Client: My target is Cys-tRNA(Pro)/Cys-tRNA(Cys) deacylase from Ruminobacter.

Target sequence: MTPATKFLDKNGISYKTYKYECDAKSDFGHMAATKLGKDQNEVFKTLLIHHEKTYVTAVIPVNCNLNLKRAAKLAGLKNAEMVKPADAERLTGYVCGGISPFGQKKRTLTLVSDRALSLAEMLVSGGQRGFSVGLPPDVLIKALEAKTGDITDDQ

Starting minibinder: SEEEEKKEKEIEIILEQAKRTFKIMLKYIKQTFEKMVKIIRKNPGSEEGKKELEELKKKFKKNNGRFRNLFIYLVEKLLKLA

The predicted pose of the binder on its target:
């Protein structure tokens, strides 16, 4: 039980749970895809960005890099920078490698890469390292009141 | 006014989201048709091919429902600006 699953349960949202042994200290998203046998394009990482004191969450595939300029534009910000790991943990109430877009301590606007839109299921952190939740992208987008767009660099 | 400018920016964002979603949906539809044709040509009339086509049809139906839900979501956002 995490803040993310509490949020999902409270809102009556169906999701699948995935657990795996997390034995790395970095590159948590690629580990999740490998350990679960999922394509990297179906597993998403959760990043925080900001402009001044406005914070925004970006959800993108683990095999992609965030395009800060396009993410800032989608969020309605003049520009954006990555939030430092310690600040991301403090703001969300999660630990790095386990940051979920659901149930964050401080509410943020969420951006979702439109690479998600053709998927039957997308996986995001469930709020702990080694724990993911899977659900359809239309359900996730509606639940988070997210904006979608072309926010990744090609890789 | 400032309020009108903010509304116009939100409208532009919603329209771009809709435009991007249409492009993704069209690519998905094209790819699904190409897969179905490939199955038909590889093993004409086979029970295996028919089973694969039925599974693709089920997935196609579900995914089009998700695209529909995404467009309804964007329509609802426009209604909130009215």
């Amino acid at each position: 039980m995490t803040p993310a699953t509490k949020f999902l349960d409270k809102n009556g949202i169906s999701y699948k749970t995935y657990k795996y042994e997390c034995d790395a200290k970095s590159d948590f998203g690629h580990m999740a895809a490998t350990k679960l046998g999922k394509d990297q394009n179906e597993v998403f990482k959760t990043l925080l960005i900001h402009h001044e004191k406005t914070y925004v969450t970006a959800v993108i595939p683990v095999n992609c890099n965030l395009n800060l300029k396009r993410a800032a534009k989608l969020a309605g910000l003049k520009n954006a920078e990555m939030v430092k790991p310690a600040d991301a943990e403090r703001l969300t109430g999660y630990v790095c490698g386990g940051i979920s877009p659901f149930g964050q301590k401080k509410r943020t606007l969420t951006l979702v890469s439109d690479r998600a839109l053709s998927l039957a299921e997308m996986l995001v952190s469930g709020g702990q390292r080694g724990f993911s939740v899977g659900l359809p992208p239309d359900v996730l987008i509606k639940a988070l009141e997210a904006k979608t767009g072309d926010i990744t660099d090609d890789q | 006014s400032e309020e009108e400018e903010k509304k116009e920016k939100e409208i532009e964002i919603i329209l771009e989201q809709a435009k991007r979603t249409f492009k993704i949906m069209l690519k998905y539809i094209k790819q699904t048709f190409e897969k179905m044709v490939k199955i038909i040509r590889k093993n004409p009339g086979s029970e295996e091919g028919k089973k694969e086509l039925e599974e693709l049809k089920k997935k196609f139906k579900k995914n089009n429902g998700r695209f529909r839900n995404l467009f309804i979501y964007l329509v609802e956002k426009l209604l909130k600006l009215a």

Consultant: Every structure and binding outcome here is a computed prediction, not a measurement.

Client: Binder Gln17 touches target Lys147 and hydrogen-bonds to the Thr148 backbone, while binder Ile24 rests against target Asp114 and Leu117. Does Q17R with I24S favour binding or disfavour it?

Consultant: It strongly disfavours predicted binding, and no reliable complex emerges. Arginine may disrupt the hydrogen bond, and serine offers little nonpolar surface.

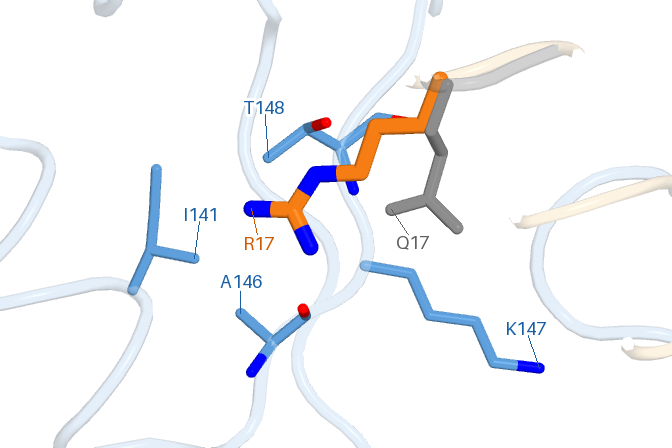
Q17R overlaid on the earlier pose near target Lys147 and Thr148, with the old side chain gray, the new one orange and target residues blue. These views use one predicted model apiece and draw its polar contacts as dashes; some don't hold up in repeat predictions, and the text doesn't count them.

Client: Binder Arg20 forms a salt bridge with target Asp114, and binder Leu70 meets target Leu117, Asp138 and Ile141. Is the R20M, L70M variant stronger or weaker than the start?

Consultant: Much weaker in the prediction, with no dependable placement. Methionine cannot keep the salt bridge and may fit leucine's space poorly.

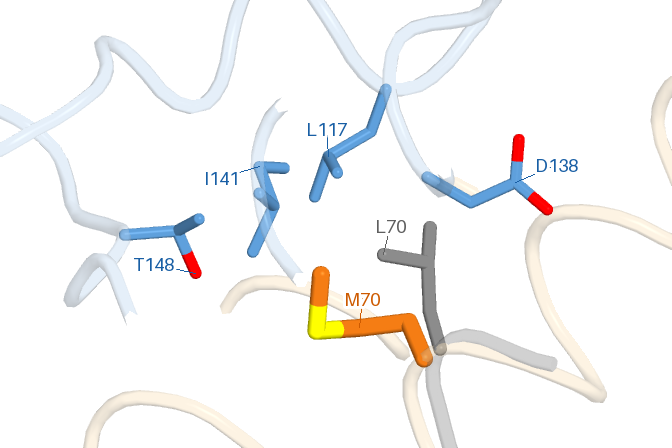
L70M beside target Leu117, Asp138 and Ile141.

Client: Binder Asn63 only grazes the target's Ser118 to Ala120 loop, while binder Ile24 and Leu70 share target Leu117. Imagine I24V, N63Q and L70I together. How would affinity compare?

Consultant: Predicted affinity is roughly unchanged, so the start stays. Binder Gln63 hydrogen-bonds to the target's Leu117 backbone. Binder Val24 trades target Asp114 for Ser118, and binder Ile70 loses target Ile141. Gains and losses may cancel.

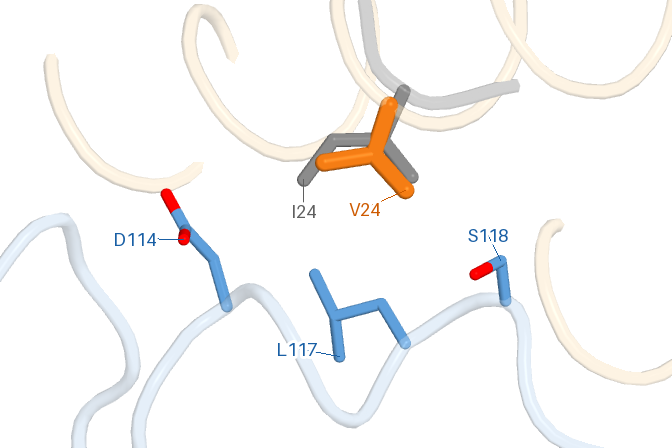
I24V beside target Asp114, Leu117 and Ser118.

Client: Q17S, R20K and N63F change the residues beside target Thr148, Asp114 and Ser118, respectively. Describe how this variant binds compared with the start.

Consultant: It is predicted to bind far more weakly, with its position unresolved. Serine and lysine may fall short of the original polar partners, though phenylalanine's bulk could also contribute.

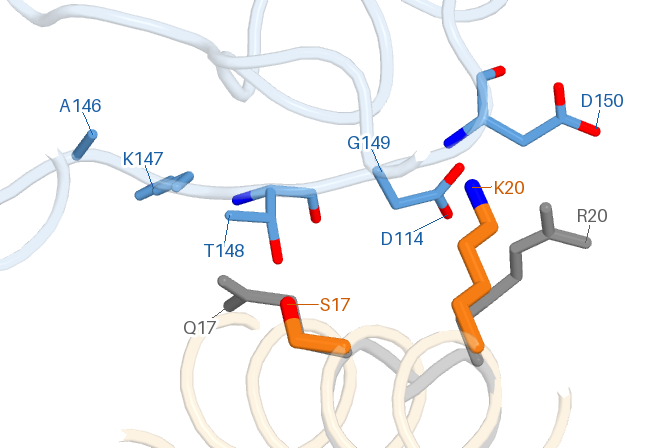
Q17S and R20K overlaid on the earlier pose near target Asp114, Thr148 and Asp150.

Client: Binder Glu10 pairs with target Lys147, and binder Phe67 lies against target Leu117 and Ser118. Would ordering E10D with F67M give me a better binder?

Consultant: No, a much worse one is expected, with no convincing complex. Aspartate shortens the acid's reach and methionine lacks the flat ring; either could matter.

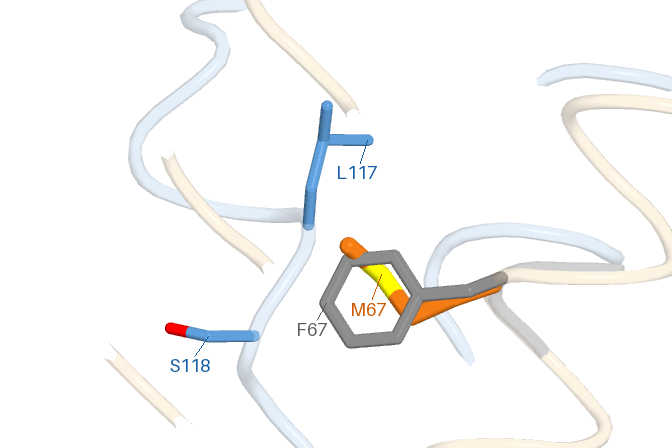
F67M beside target Leu117 and Ser118.

Client: Binder Lys77 brushes target Ala146 and Lys147. Does K77T favour binding or disfavour it when joined by R20E and F67K, at the contacts with target Asp114 and Leu117?

Consultant: The combination heavily disfavours modelled binding and leaves the arrangement uncertain. Plausibly, glutamate repels the target's aspartates, while lysine puts charge against a nonpolar surface.

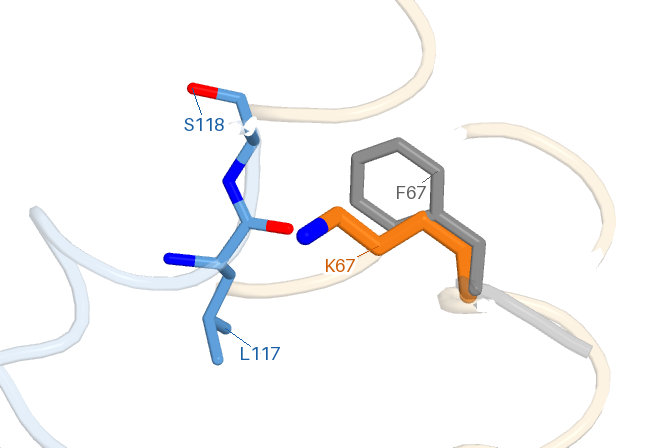
F67K overlaid on the earlier pose near target Leu117 and Ser118.

Client: E10D, R20P and F67Y alter both salt bridges and the ring against target Leu117. Is this variant stronger or weaker?

Consultant: Far weaker, by prediction, with no trustworthy contacts to inspect. Proline removes a positive charge and may distort the binder's first helix, but its effect isn't isolated.

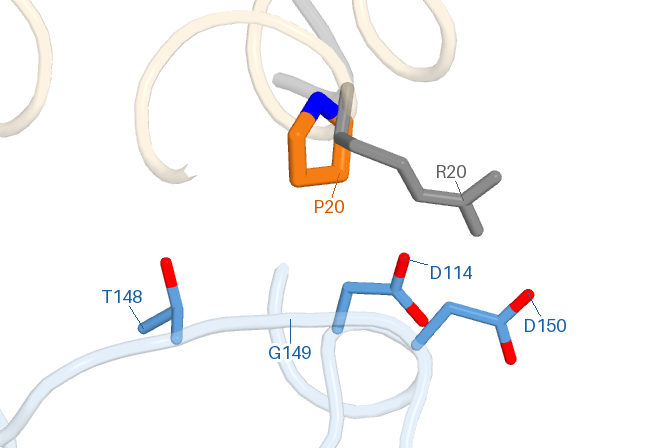
R20P beside target Asp114 and Asp150.

Client: Binder Leu15 has no lasting target contact. Imagine L15K with N63Q and L70I, beside target Ser118 and Leu117 respectively. How would affinity compare?

Consultant: Predicted affinity is higher, making this the best design so far, and all three mutations carry forward. Binder Gln63 hydrogen-bonds to the target's Leu117 backbone and touches Ser118, probably thanks to its extra length. Binder Ile70 keeps leucine's partners, and binder Lys15 stays off the interface. The earlier variant sharing N63Q and L70I only breaks even, so adding L15K, keeping binder Ile24, or both seem to matter.

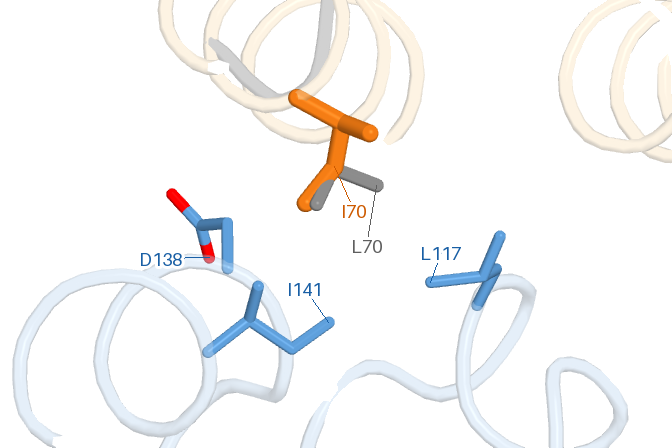
L70I beside target Leu117, Asp138 and Ile141.

Client: E10D and Q63F change the salt bridge partner of target Lys147 and that new hydrogen bond donor. Describe binding compared with the best design so far.

Consultant: It is modelled as weaker. Binder Asp10 hardly reaches target Lys147. Binder Phe63 touches target Ser118, which binder Phe67 loses, but the new ring cannot donate the hydrogen bond. Both missing polar links probably count.

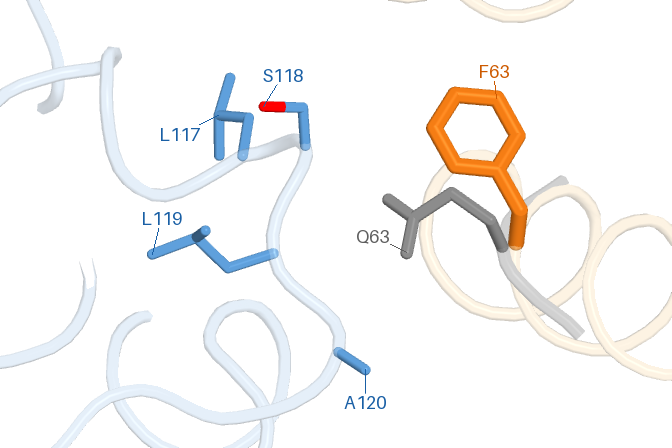
Q63F beside target Leu117 and Ser118.

Client: Would ordering E10Y and I24Y, replacing the acid at target Lys147 and the isoleucine against target Asp114 and Leu117, improve my binder?

Consultant: No, it is predicted to be much worse. Binder Tyr24 gains a hydrogen bond to target Asp114, but binder Tyr10 loses the salt bridge and binder Ile70 leaves target Leu117. The larger ring at position 24 may disturb nearby packing.

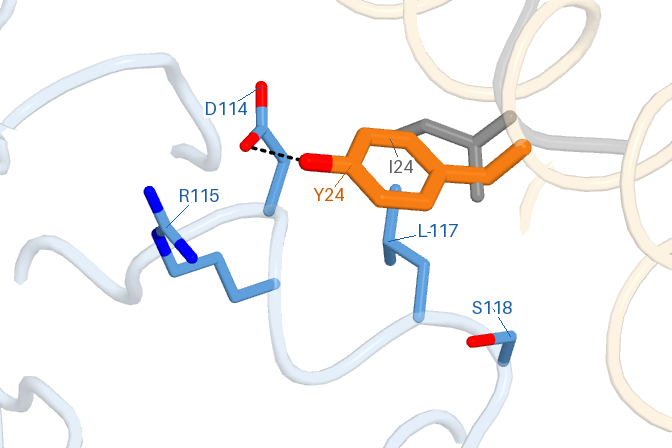
I24Y beside target Asp114 and Leu117.

Client: Binder Gln63 bonds to the target's backbone, and binder Lys77 skims target Ala146 and Lys147. Does Q63N with K77E favour binding or disfavour it?

Consultant: It sharply disfavours computed binding, with no settled complex. Asparagine probably forfeits the hydrogen bond, yet the starting design docks with it, so the charge reversal may contribute too.

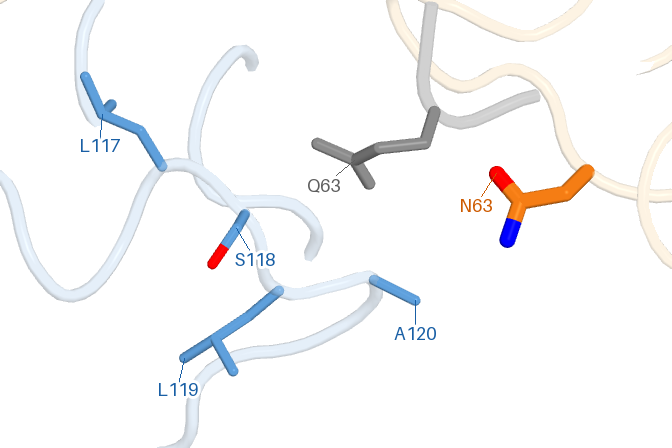
Q63N overlaid on the earlier pose near target Leu117 and Ser118.

Client: Binder Arg20 now bridges target Asp114 and Asp150, and binder Phe67 covers target Leu117 and Ser118. Is the R20K, F67W variant stronger or weaker?

Consultant: Weaker, in the prediction. Binder Lys20 pairs only with target Asp114, suggesting that arginine's broad tip better spans both acids. Binder Trp67 exchanges its packing for a hydrogen bond to the target's Leu117 backbone, which may be a poor trade.

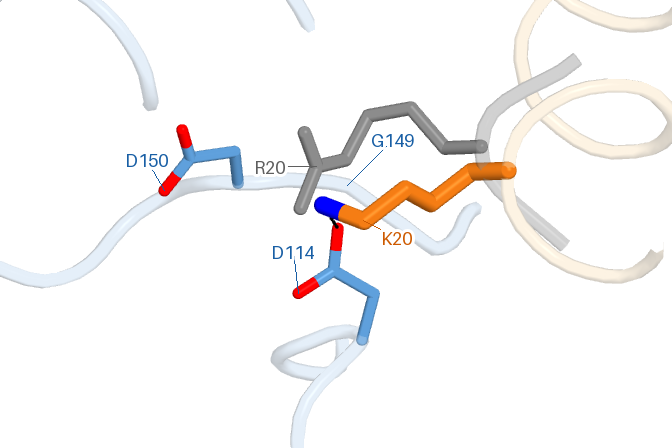
R20K beside target Asp114 and Asp150.

Client: Binder Gln17 and Asn69 hydrogen-bond to target Thr148 and Asp138, respectively. Imagine changing only Q17R and N69H. How would affinity compare?

Consultant: Expected affinity is far lower, and the binding geometry is unclear. Both amides may suit their partners better than larger replacements do. Arginine could also be repelled by target Lys147.

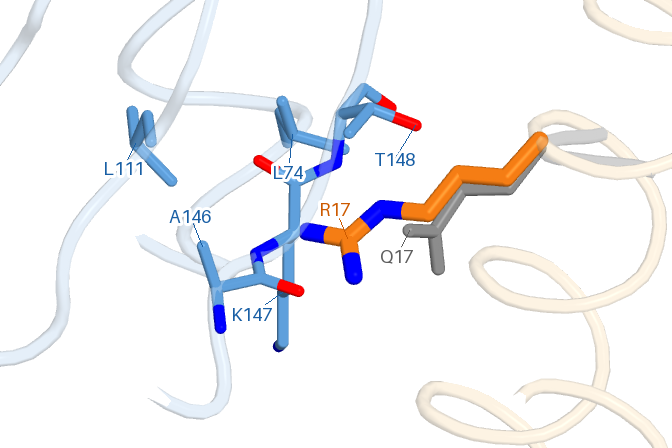
Q17R overlaid on the earlier pose near target Lys147 and Thr148.

Client: Binder Thr21 and Phe67 touch target Leu117, and binder Asn69 bonds to target Asp138. Describe how the T21F, F67G, N69W variant binds.

Consultant: It is predicted to bind far more weakly, without a credible docking position. Glycine removes packing and tends to loosen helices, while the two new rings may crowd the interface.

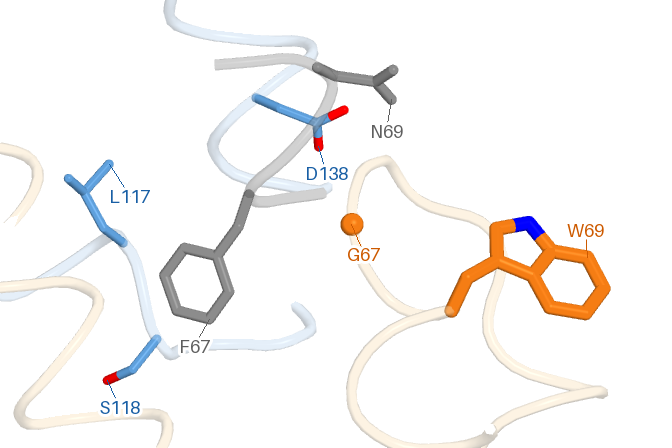
N69W and F67G overlaid on the earlier pose near target Leu117, Ser118 and Asp138.

Client: Binder Lys38 and Lys62 make no persistent target contact. Would ordering K38Q with K62E give me a better binder?

Consultant: Yes, a better one is predicted, and both mutations join the best design so far. Neither new residue steadily touches the target, so contacts don't explain the gain. Altered surface charge or helix stability might.

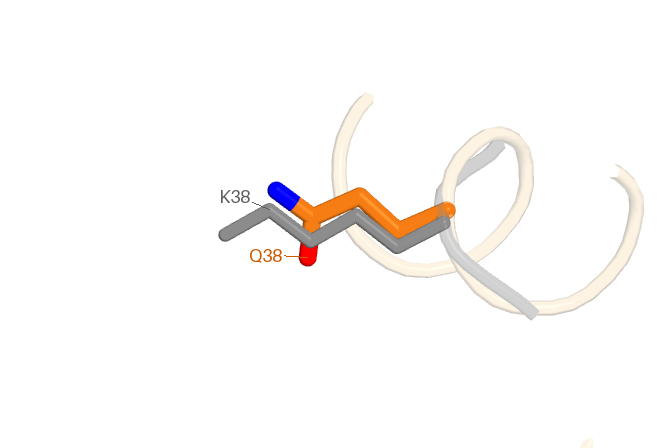
K38Q, with no target residue near enough to draw.

Client: E10Y, F67I and K77Q replace the residues pairing with target Lys147, covering target Leu117 and brushing target Ala146. Do they favour binding or disfavour it?

Consultant: They greatly disfavour predicted binding. Binder Tyr10 touches target Lys147 without pairing charges, binder Ile67 scarcely reaches target Leu117, and binder Gln77 has no regular partner. A new salt bridge from binder Lys80 to target Glu145 apparently cannot compensate.

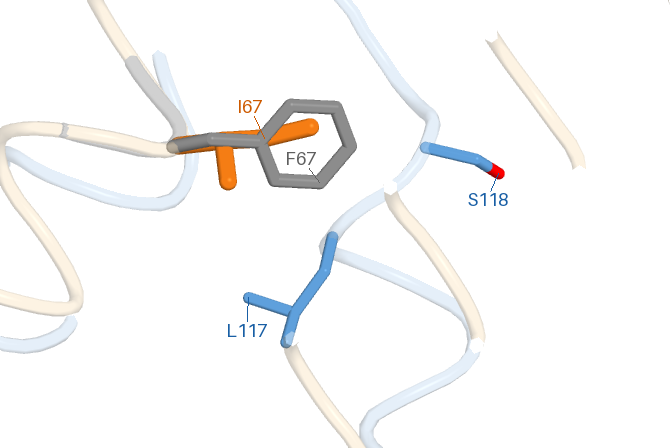
F67I beside target Leu117 and Ser118.

Client: R20G and Q63N replace the partners of target Asp114 and Asp150 and of the target's Leu117 backbone. Is this variant stronger or weaker?

Consultant: Weaker, as modelled. Both salt bridges and the hydrogen bond disappear. Binder Ile13 now meets target Lys147, and binder Arg66 bonds to the target's Leu119 backbone, perhaps cushioning the loss. Docking evidently remains possible without binder Arg20.

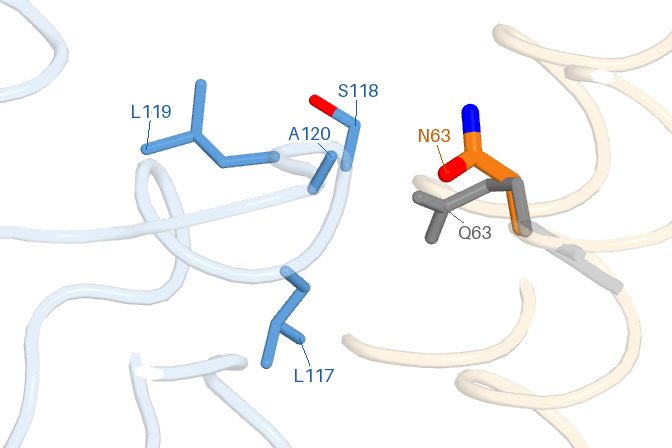
Q63N beside target Leu117, Ser118 and Leu119.

Client: Binder Arg66 lies against target Ala120 and Asp138. Imagine R66Y plus Q63F, replacing the donor to target Leu117. How would affinity compare?

Consultant: Computed affinity is much lower, with no well-defined complex. Two rigid rings may fit this target loop less well than flexible, polar side chains.

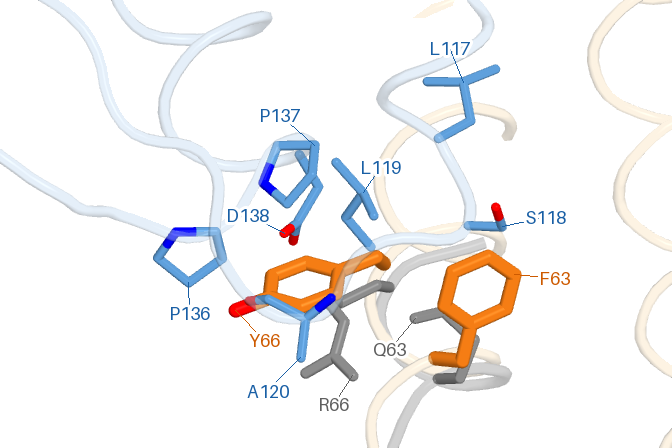
R66Y and Q63F overlaid on the earlier pose near target Leu117, Ala120 and Asp138.

Client: Q63A and R66N put smaller residues at those same contacts. Describe binding compared with the best design so far.

Consultant: It is predicted to be far weaker. Binder Asn66 bonds to the target's Leu119 backbone and still touches target Asp138, but binder Ala63 only grazes target Ser118. Binder Arg20 loses its bridge to target Asp150, and binder Tyr73 its bond to the target's Glu145 backbone, suggesting a wider shift.

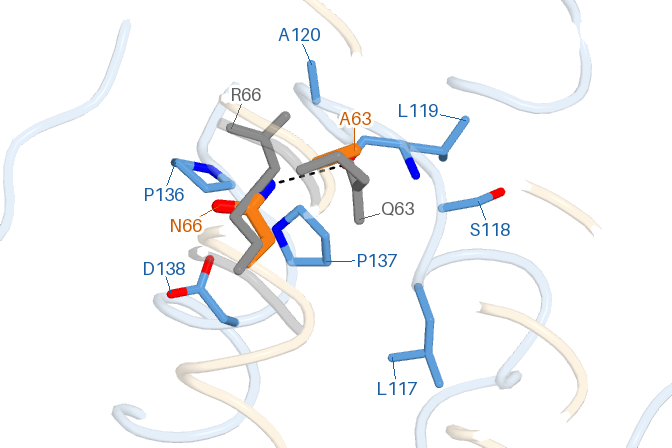
R66N and Q63A beside target Ser118, Leu119 and Asp138.

Client: Which design is best overall?

Consultant: The one carrying L15K, K38Q, K62E, N63Q and L70I. Its predicted binding is far better than the start's, with a confidently modelled interface.

Final sequence: SEEEEKKEKEIEIIKEQAKRTFKIMLKYIKQTFEKMVQIIRKNPGSEEGKKELEELKKKFKEQNGRFRNIFIYLVEKLLKLA

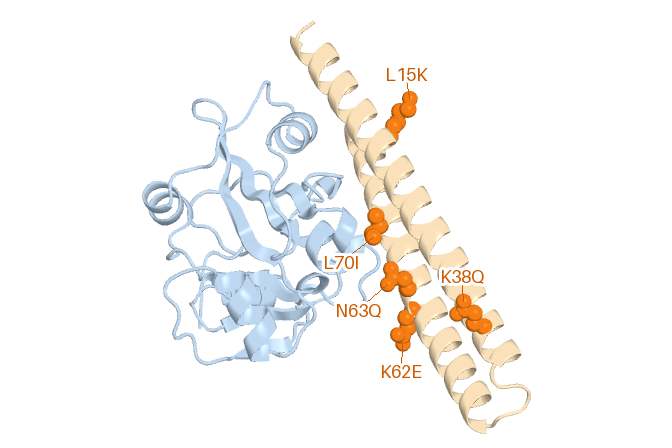
The final complex, with the target pale blue, the binder pale orange and mutated side chains as orange spheres.

Client: What does this target want from a binder?

Consultant: The predictions favour close packing around target Leu117, supplied by binder Thr21, branched Ile24 and Ile70, and aromatic Phe67. Binder Tyr73 covers target Ile141, Lys142 and Glu145 and bonds to the nearby backbone.

Around that patch, they favour complementary charges with enough reach: binder Glu10 for target Lys147, and binder Arg20 for target Asp114 and Asp150. Binder Arg66 lies along target Ala120 and Asp138. Amides supply hydrogen bonds, from binder Gln17 and Gln63 to the target's Thr148 and Leu117 backbones, and from binder Asn69 to target Asp138.

They generally disfavour shortening these polar side chains, removing or reversing their charges, adding bulky rings, or replacing binder Phe67, while changes away from the interface can help. Every variant combines mutations, so each single-position preference remains an inference.